# Antibody Fv mutations against the endoribonuclease YoeB

The target is the endoribonuclease YoeB from Lactobacillaceae: MNNWHVQAVKSARKDLKKARQSNLNRALMEIIDTLRTNPYAQTQSFEKLTPPAAGKYSRRLNSQHRVVYIIDIPSHTVTILSAWSHYE

The starting Fv, numbered sequentially along each chain: VH: EVQLVQSGAEVKKPGESLKISCKGSGYTSTDDEIGWVRQMPGKGLEWMGIINIGDSDTRYSPSFQGQVTISADKSISTAYLQWSSLKASDTAMYYCARANENTERFSFWGQGTLVTVSS VL: DIQMTQSPSSLSASVGDRVTITCRASQSVGDSLNWYQQKPGKAPKLLIYAADILKSGVPSRFSGSGSGTDFTLTISSLQPEDFATYYCQQNYDDDWTFGQGTKVEVK

Folding the sequences together gives this model.
């Protein structure tokens, strides 16, 4: 257990709630658990987003929705930036 | 290690005010939510409400809306549950429990605060 | 306003028994269903979340199943430390309602 701290920006909190109140709750919980143990795990369609210098990563909740986050290695912290796209 | 330490047992009379506390330690509180759960003697668990410690965003069960006040002091990682006028029916064990705002499940619980309201 | 009804309210069992507890929601809660264990004089402890995911450190004899309105907690082979009260809780909506509890007692 490598104990990453997972937090979310305020604007992402509504997205997380929407995902939890849908058929995606299990997928969301599995992603959060993965982020706490290894935010680089090669599961859930893990992807480093373009442009690479932005340092953003994503994992898929399903074919339509994803969780987008950044990783701060020195503080061992993952910050969720969005979790439920309107279209994407 | 995460710990939630609640204030001590209370014996009160009807009509008195009361504020009980739940202090977190061993973690940062910036994205933690603290929920309050009532358990009346011999009864089950009842969710009362929840607060985000960092911004004091607060949500109540409809059954408890207007009956109690939930608040926090983020500088000391403490959540509070408060009554302006206690009733005998408020006699119960009160637990605080920590949820991470992203998972919203109660993974850590305080030891409970027994509140006895009698004349 | 989602009501959670557990069945049975209590049961008597022996060590080694398979124990099944059900939880029914008054409307669909998807898989947003958690199970807790509470021993006398102690705070509850989380066992299962998202209907069927075991919390780290929970023995594998515990399992959860179901979605929508009907959920089950199963203890495959009851151990002495499993005599306790079990609660389901939905966190689907803004009102995180608990079931009334199921007490598992020694036979």

All structures and binding outcomes here are predictions from modeled interfaces, not measurements.

## Light isoleucine 53 to leucine

Light Ile53, in CDR-L2, has no assignable contacts because the starting Fv has no reliable pose. With leucine in place, the target is predicted to be engaged better, and this becomes the running best. Leu53 lies against target Arg26 and Glu30; branching farther from the backbone may suit this helical surface.

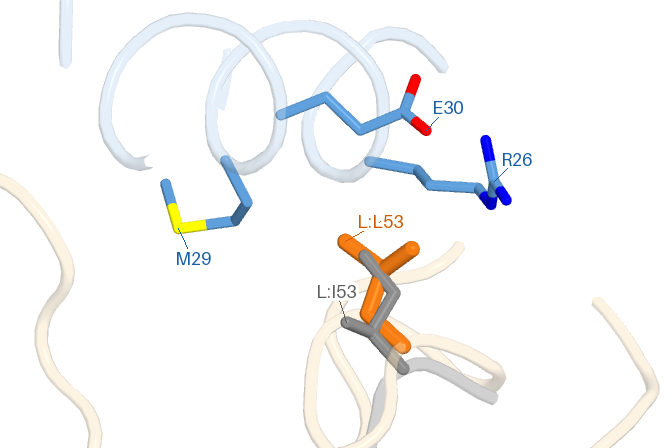
Light isoleucine 53 to leucine near target Arg26, Met29 and Glu30, with the old side chain gray, the new orange and target residues blue. The close-ups each come from a single predicted structure, whose polar contacts are dashed; the discussion ignores those that don't recur across predictions.

## Light aspartate 31 to valine and aspartate 94 to tyrosine

Light Asp31 hydrogen-bonds to target Asn25 and the Arg26 backbone, while light Asp94 forms a salt bridge with target Lys17. Computed against the running best, the pair is strongly negative for binding. No credible pose remains, plausibly because two carboxylates facing a basic surface are gone.

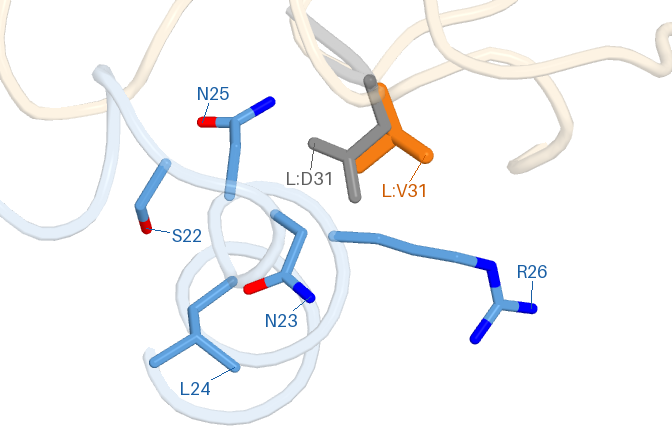
Light aspartate 31 to valine, overlaid on the earlier pose, near target Asn25 and Arg26.

## Light tyrosine 92 to threonine

Light Tyr92, in CDR-L3, rests on target Gln21 and hydrogen-bonds with it. This candidate is predicted to bind far less tightly than the running best. Its placement becomes uncertain, suggesting that threonine is too small to replace the ring.

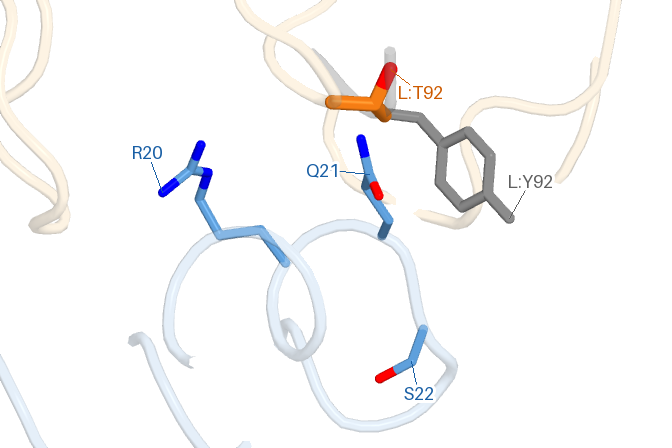
Light tyrosine 92 to threonine beside target Arg20, Gln21 and Ser22.

## Light aspartate 31 to tyrosine and asparagine 91 to glutamate

Light Asp31 holds target Asn25 and Arg26, and the light Asn91 backbone hydrogen-bonds to target Arg20. With both mutations, modeled engagement is worse than for the running best. There is no dependable pose; tyrosine may crowd a close polar contact, though glutamate could also be responsible.

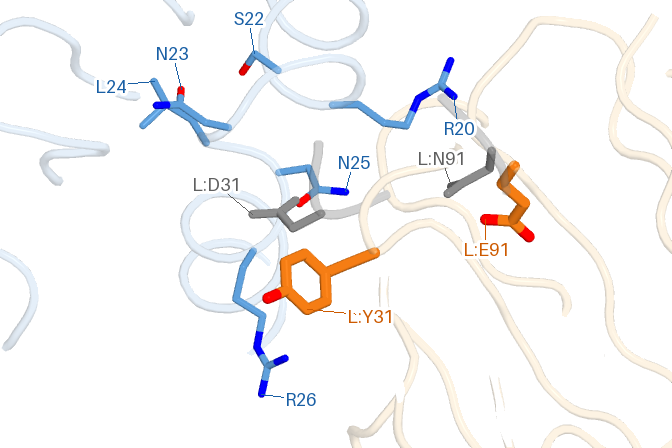
Light aspartate 31 to tyrosine and asparagine 91 to glutamate near target Arg20, Asn25 and Arg26.

## Light aspartate 52 to serine and tyrosine 92 to phenylalanine

Light Asp52 forms a salt bridge with target Arg26, and light Tyr92 covers target Gln21. The computed outcome is positive for binding, and both mutations join the running best. Ser52 hydrogen-bonds to Arg26, while Phe92 stays on Gln21 and bonds through its backbone to target Arg20 and Gln21. Heavy Ser29 loses its bond to target His5. Neither the aspartate's charge nor the tyrosine's hydroxyl seems essential, but the gain cannot be apportioned.

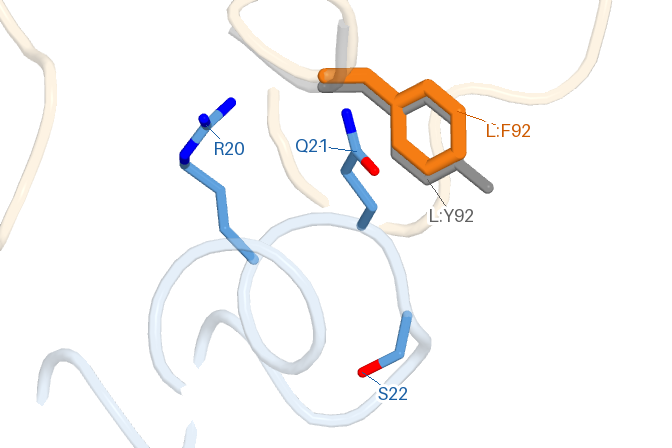
Light tyrosine 92 to phenylalanine beside target Arg20, Gln21 and Ser22.

## Light serine 52 to arginine and phenylalanine 92 to leucine

Light Ser52 bonds to target Arg26, and light Phe92 sits on target Gln21. This variant is expected to bind far more weakly than the running best. It finds no settled pose, perhaps because arginine repels Arg26, or because leucine lacks a flat aromatic face.

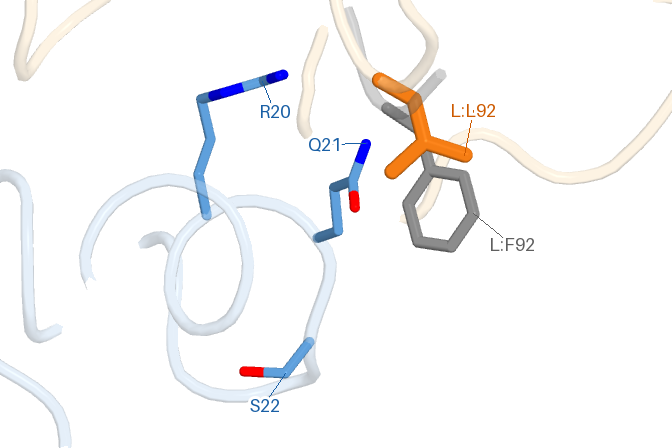
Light phenylalanine 92 to leucine beside target Arg20, Gln21 and Ser22.

## Heavy arginine 105 to asparagine and light leucine 53 to arginine

Heavy Arg105, in CDR-H3, pairs with target Asp33, although target Arg36 is close. Light Leu53 contacts target Arg26 and Glu30. With these mutations, predicted engagement is much worse. The pose becomes unreliable, which could reflect the missing salt bridge or the new positive charge beside Arg26.

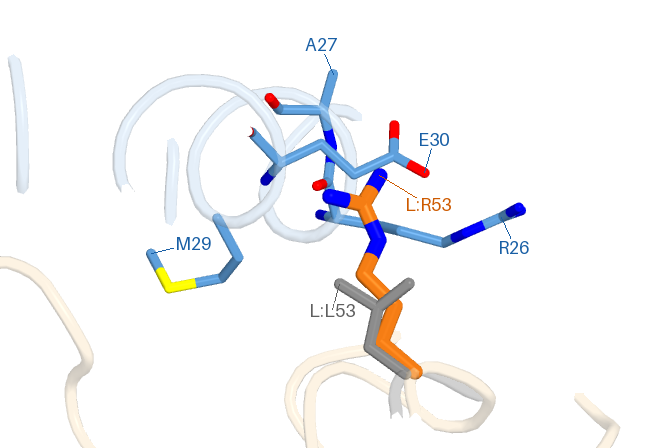
Light leucine 53 to arginine, overlaid on the earlier pose, near target Arg26, Met29 and Glu30.

## Heavy aspartate 55 to asparagine and light tyrosine 49 to phenylalanine

Heavy Asp55 forms a salt bridge with target Arg13. Light Tyr49, a framework residue, lies on target Met29 and Asp33 and hydrogen-bonds to the latter. Computed against the running best, the result is negative for binding. Asn55 makes no lasting contact, Phe49 keeps only its packing, and light Phe92 loses its bond to target Arg20. The charge, the hydroxyl or both probably matter.

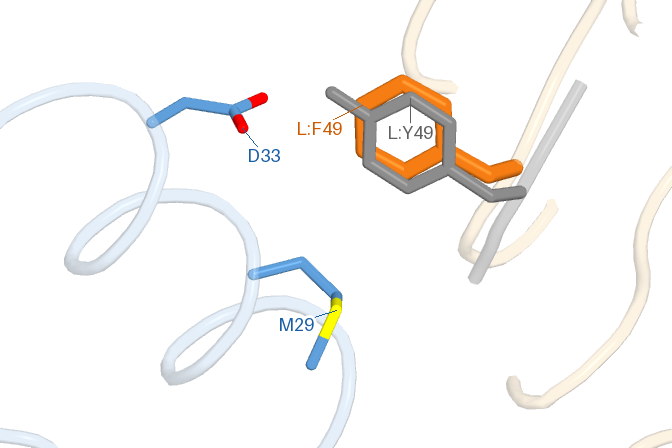
Light tyrosine 49 to phenylalanine beside target Met29 and Asp33.

## Light serine 52 to tyrosine and asparagine 91 to glutamine

Light Ser52 hydrogen-bonds to target Arg26, and the light Asn91 backbone to target Arg20. The candidate is predicted to bind less tightly than the running best. Gln91 preserves the backbone bond, whereas Tyr52 merely leans on Arg26, so the lost hydrogen bond is a possible cause.

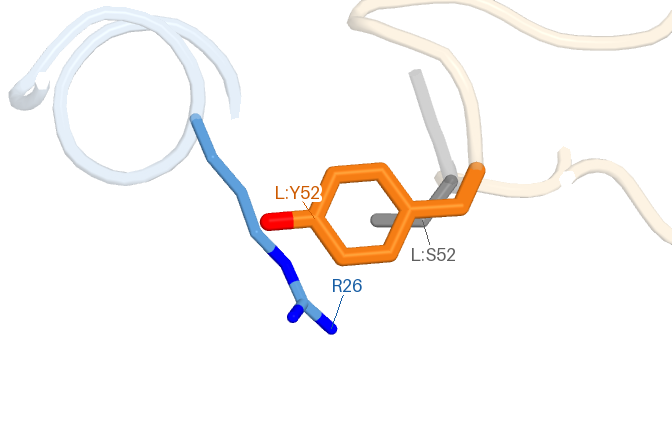
Light serine 52 to tyrosine beside target Arg26.

## Heavy glutamate 101 to aspartate and light glycine 30 to aspartate

Heavy Glu101 forms a salt bridge with target Arg13, while light Gly30 only grazes target Ser22. With both aspartates, the target is engaged better in the model, and they are carried forward.

Asp101 now contacts target Val6 and Ile32 and pairs with Arg36. Asp30 packs against target Ser22 and Asn23, bonding to the Asn23 backbone. Heavy Ser29 regains its bond to target His5, although heavy Arg59 approaches the like-charged target Lys17 and Arg20, and light Phe92 loses its Arg20 bond. Added reach at light 30 may help, but CDR-H3 contacts change too.

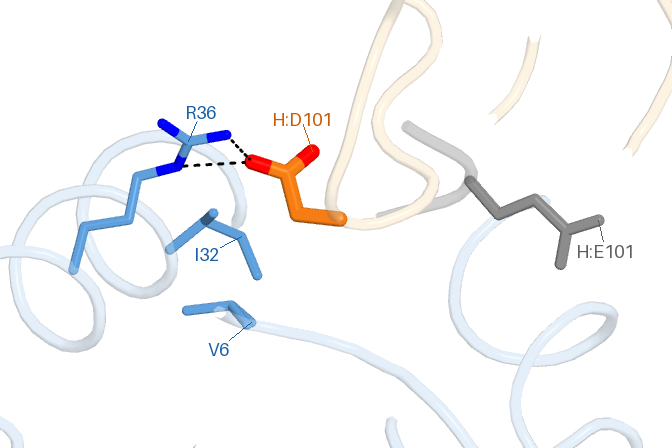
Heavy glutamate 101 to aspartate near target Val6, Ile32 and Arg36, with the old binder overlaid on the new pose.

## Heavy aspartate 31 to histidine and light leucine 53 to histidine

Heavy Asp31 touches target Gln7 and bonds to the Ala8 backbone; light Leu53 lies on target Arg26 and Glu30. The computed effect on binding is strongly negative. No convincing pose emerges, and a polar ring may be a poor substitute at either site.

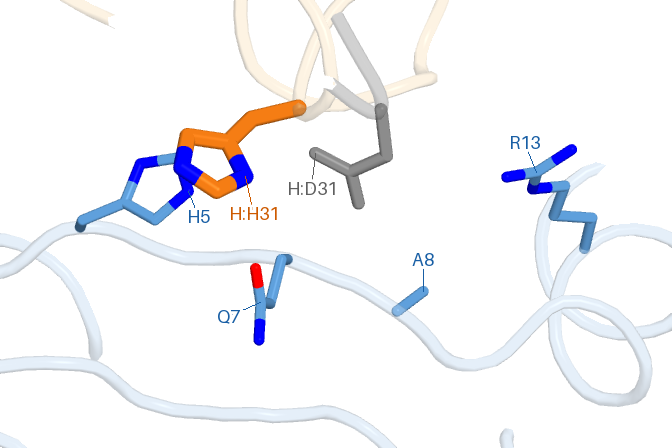
Heavy aspartate 31 to histidine, overlaid on the earlier pose, near target His5, Gln7, Ala8 and Arg13.

## Light alanine 50 to leucine and aspartate 94 to threonine

Light Ala50 fits against target Arg26 and Met29, while light Asp94 pairs with target Lys17 and bonds to Gln21. This variant is predicted to bind far less tightly than the running best. The model cannot place it with confidence: leucine may overfill the space, and threonine cannot form the salt bridge.

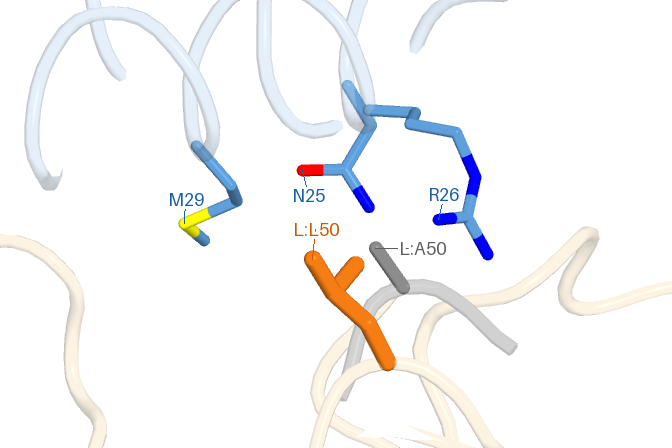
Light alanine 50 to leucine near target Asn25, Arg26 and Met29.

## Heavy asparagine 52 to aspartate and light phenylalanine 92 to leucine

Heavy Asn52 brushes target Arg13, and light Phe92 rests on target Gln21. With this pair, expected engagement is far worse. Again the pose is uncertain. Leucine has now fared badly with different partners, which, alongside the threonine result, suggests that light 92 needs a ring.

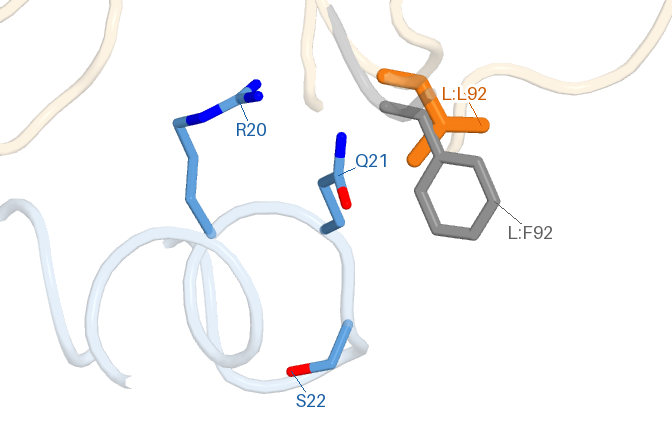
Light phenylalanine 92 to leucine beside target Arg20, Gln21 and Ser22.

## Heavy serine 29 to phenylalanine and light asparagine 91 to methionine

Heavy Ser29 touches and hydrogen-bonds to target His5; the light Asn91 backbone bonds to target Arg20. Computed against the running best, binding falls sharply. No trustworthy pose is found. Either larger, nonpolar side chain might disturb its loop, but the contacts do not say which.

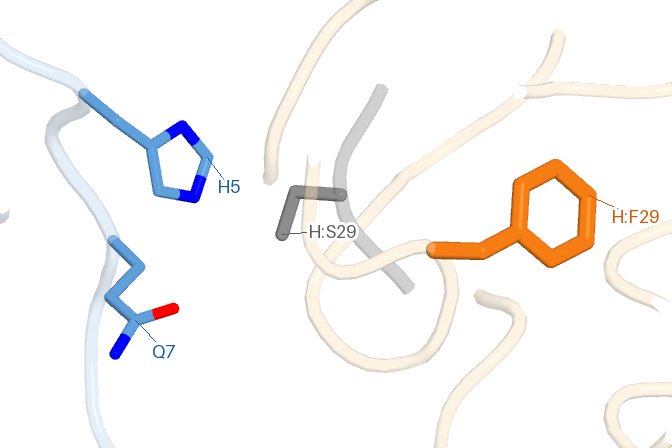
Heavy serine 29 to phenylalanine near target His5 and Gln7.

## Heavy asparagine 102 to valine and light aspartate 93 to threonine

Heavy Asn102 only skims target Ala8, Arg13 and Leu16, and light Asp93 scarcely reaches target Gln21. The candidate is predicted to bind more tightly and becomes the running best.

Val102 packs against target Gln7 and Ile32, heavy Asp101 returns to target Arg13, and both backbones bond to target Arg20. Thr93 remains peripheral. Heavy Ser29 leaves target His5, and heavy Asp55 loses a salt bridge to target Lys10. Valine may seat CDR-H3 better on a partly nonpolar patch, though it is not tested alone.

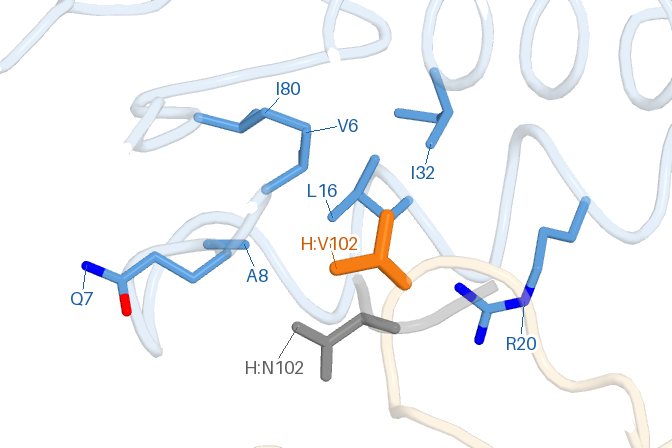
Heavy asparagine 102 to valine near target Gln7, Leu16, Arg20 and Ile32.

## Heavy glutamate 104 to methionine and light aspartate 31 to threonine

Heavy Glu104 packs and forms a salt bridge with target Arg20; light Asp31 bonds to target Asn25 and the Arg26 backbone. With both replaced, predicted engagement is worse. Thr31 keeps similar hydrogen bonds, but Met104 retains only packing. Heavy Val102 loses its Arg20 bond and heavy Thr103 leaves target Met29, so the missing charge at heavy 104 may loosen the loop.

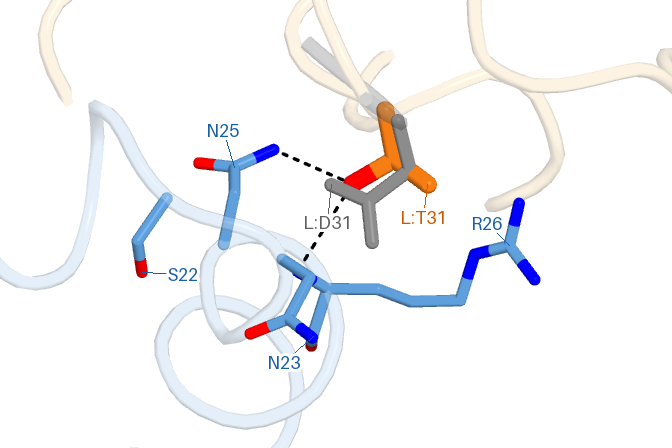
Light aspartate 31 to threonine near target Asn25 and Arg26.

## Heavy glutamate 104 to tyrosine

Heavy Glu104 again starts out paired with target Arg20. The computed outcome is negative for binding. Tyrosine, like methionine, packs against the arginine without a salt bridge, and this lone mutation suggests that packing cannot replace the charge.

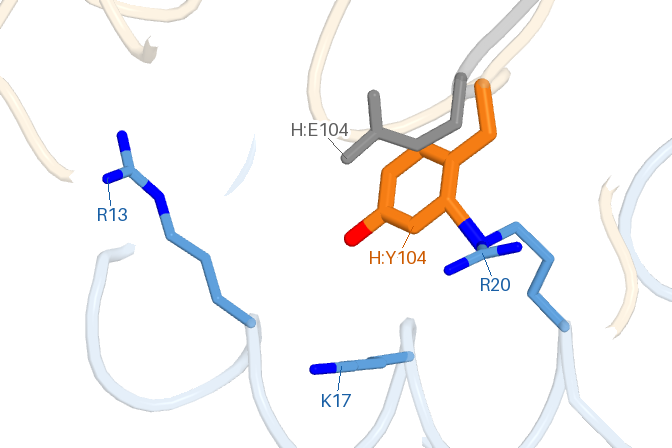
Heavy glutamate 104 to tyrosine near target Arg13, Lys17 and Arg20.

## The overall best and what YoeB wants

The best design carries heavy Asp101 and Val102 with light Asp30, Ser52, Leu53, Phe92 and Thr93. It has a confident modeled interface and is predicted to bind far better than the start.

Its sequence: VH: EVQLVQSGAEVKKPGESLKISCKGSGYTSTDDEIGWVRQMPGKGLEWMGIINIGDSDTRYSPSFQGQVTISADKSISTAYLQWSSLKASDTAMYYCARANDVTERFSFWGQGTLVTVSS VL: DIQMTQSPSSLSASVGDRVTITCRASQSVDDSLNWYQQKPGKAPKLLIYAASLLKSGVPSRFSGSGSGTDFTLTISSLQPEDFATYYCQQNFTDDWTFGQGTKVEVK

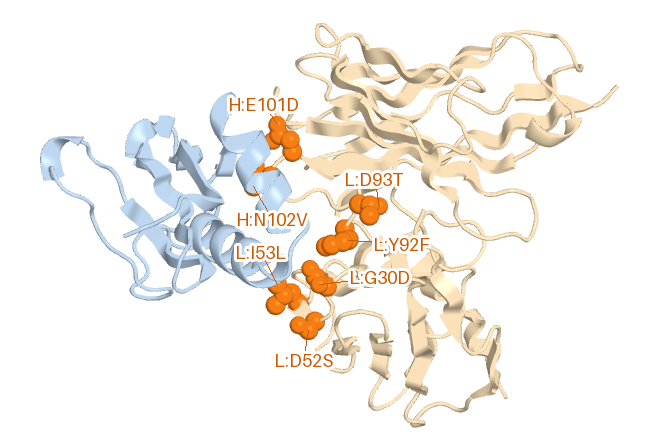
The final complex, with the target pale blue, the binder pale orange and side chains that differ from the start as orange spheres.

The predictions favor acidic residues opposite the target's basic helix: heavy Asp55 and Asp101 at Arg13, heavy Glu104 at Arg20, and light Asp94 at Lys17. Target Asp33 takes a salt bridge from heavy Arg105 and a hydrogen bond from light Tyr49. Compact polar residues at light 30 to 32 suit target Asn23 and Asn25, and serine at light 52 suits target Arg26.

For packing, they favor an aromatic ring at light 92 over target Gln21, valine at heavy 102 against target Ile32, and alanine at light 50 with leucine at light 53 along target Arg26 and Met29. They argue against removing that ring, neutralizing the acids that meet target Arg13, Lys17 and Arg20, or putting bulk or positive charge near Arg26. Only the preferences at light 53, light 92 and heavy 104 have support from single mutations; the rest are inferred from pairs and modeled contacts.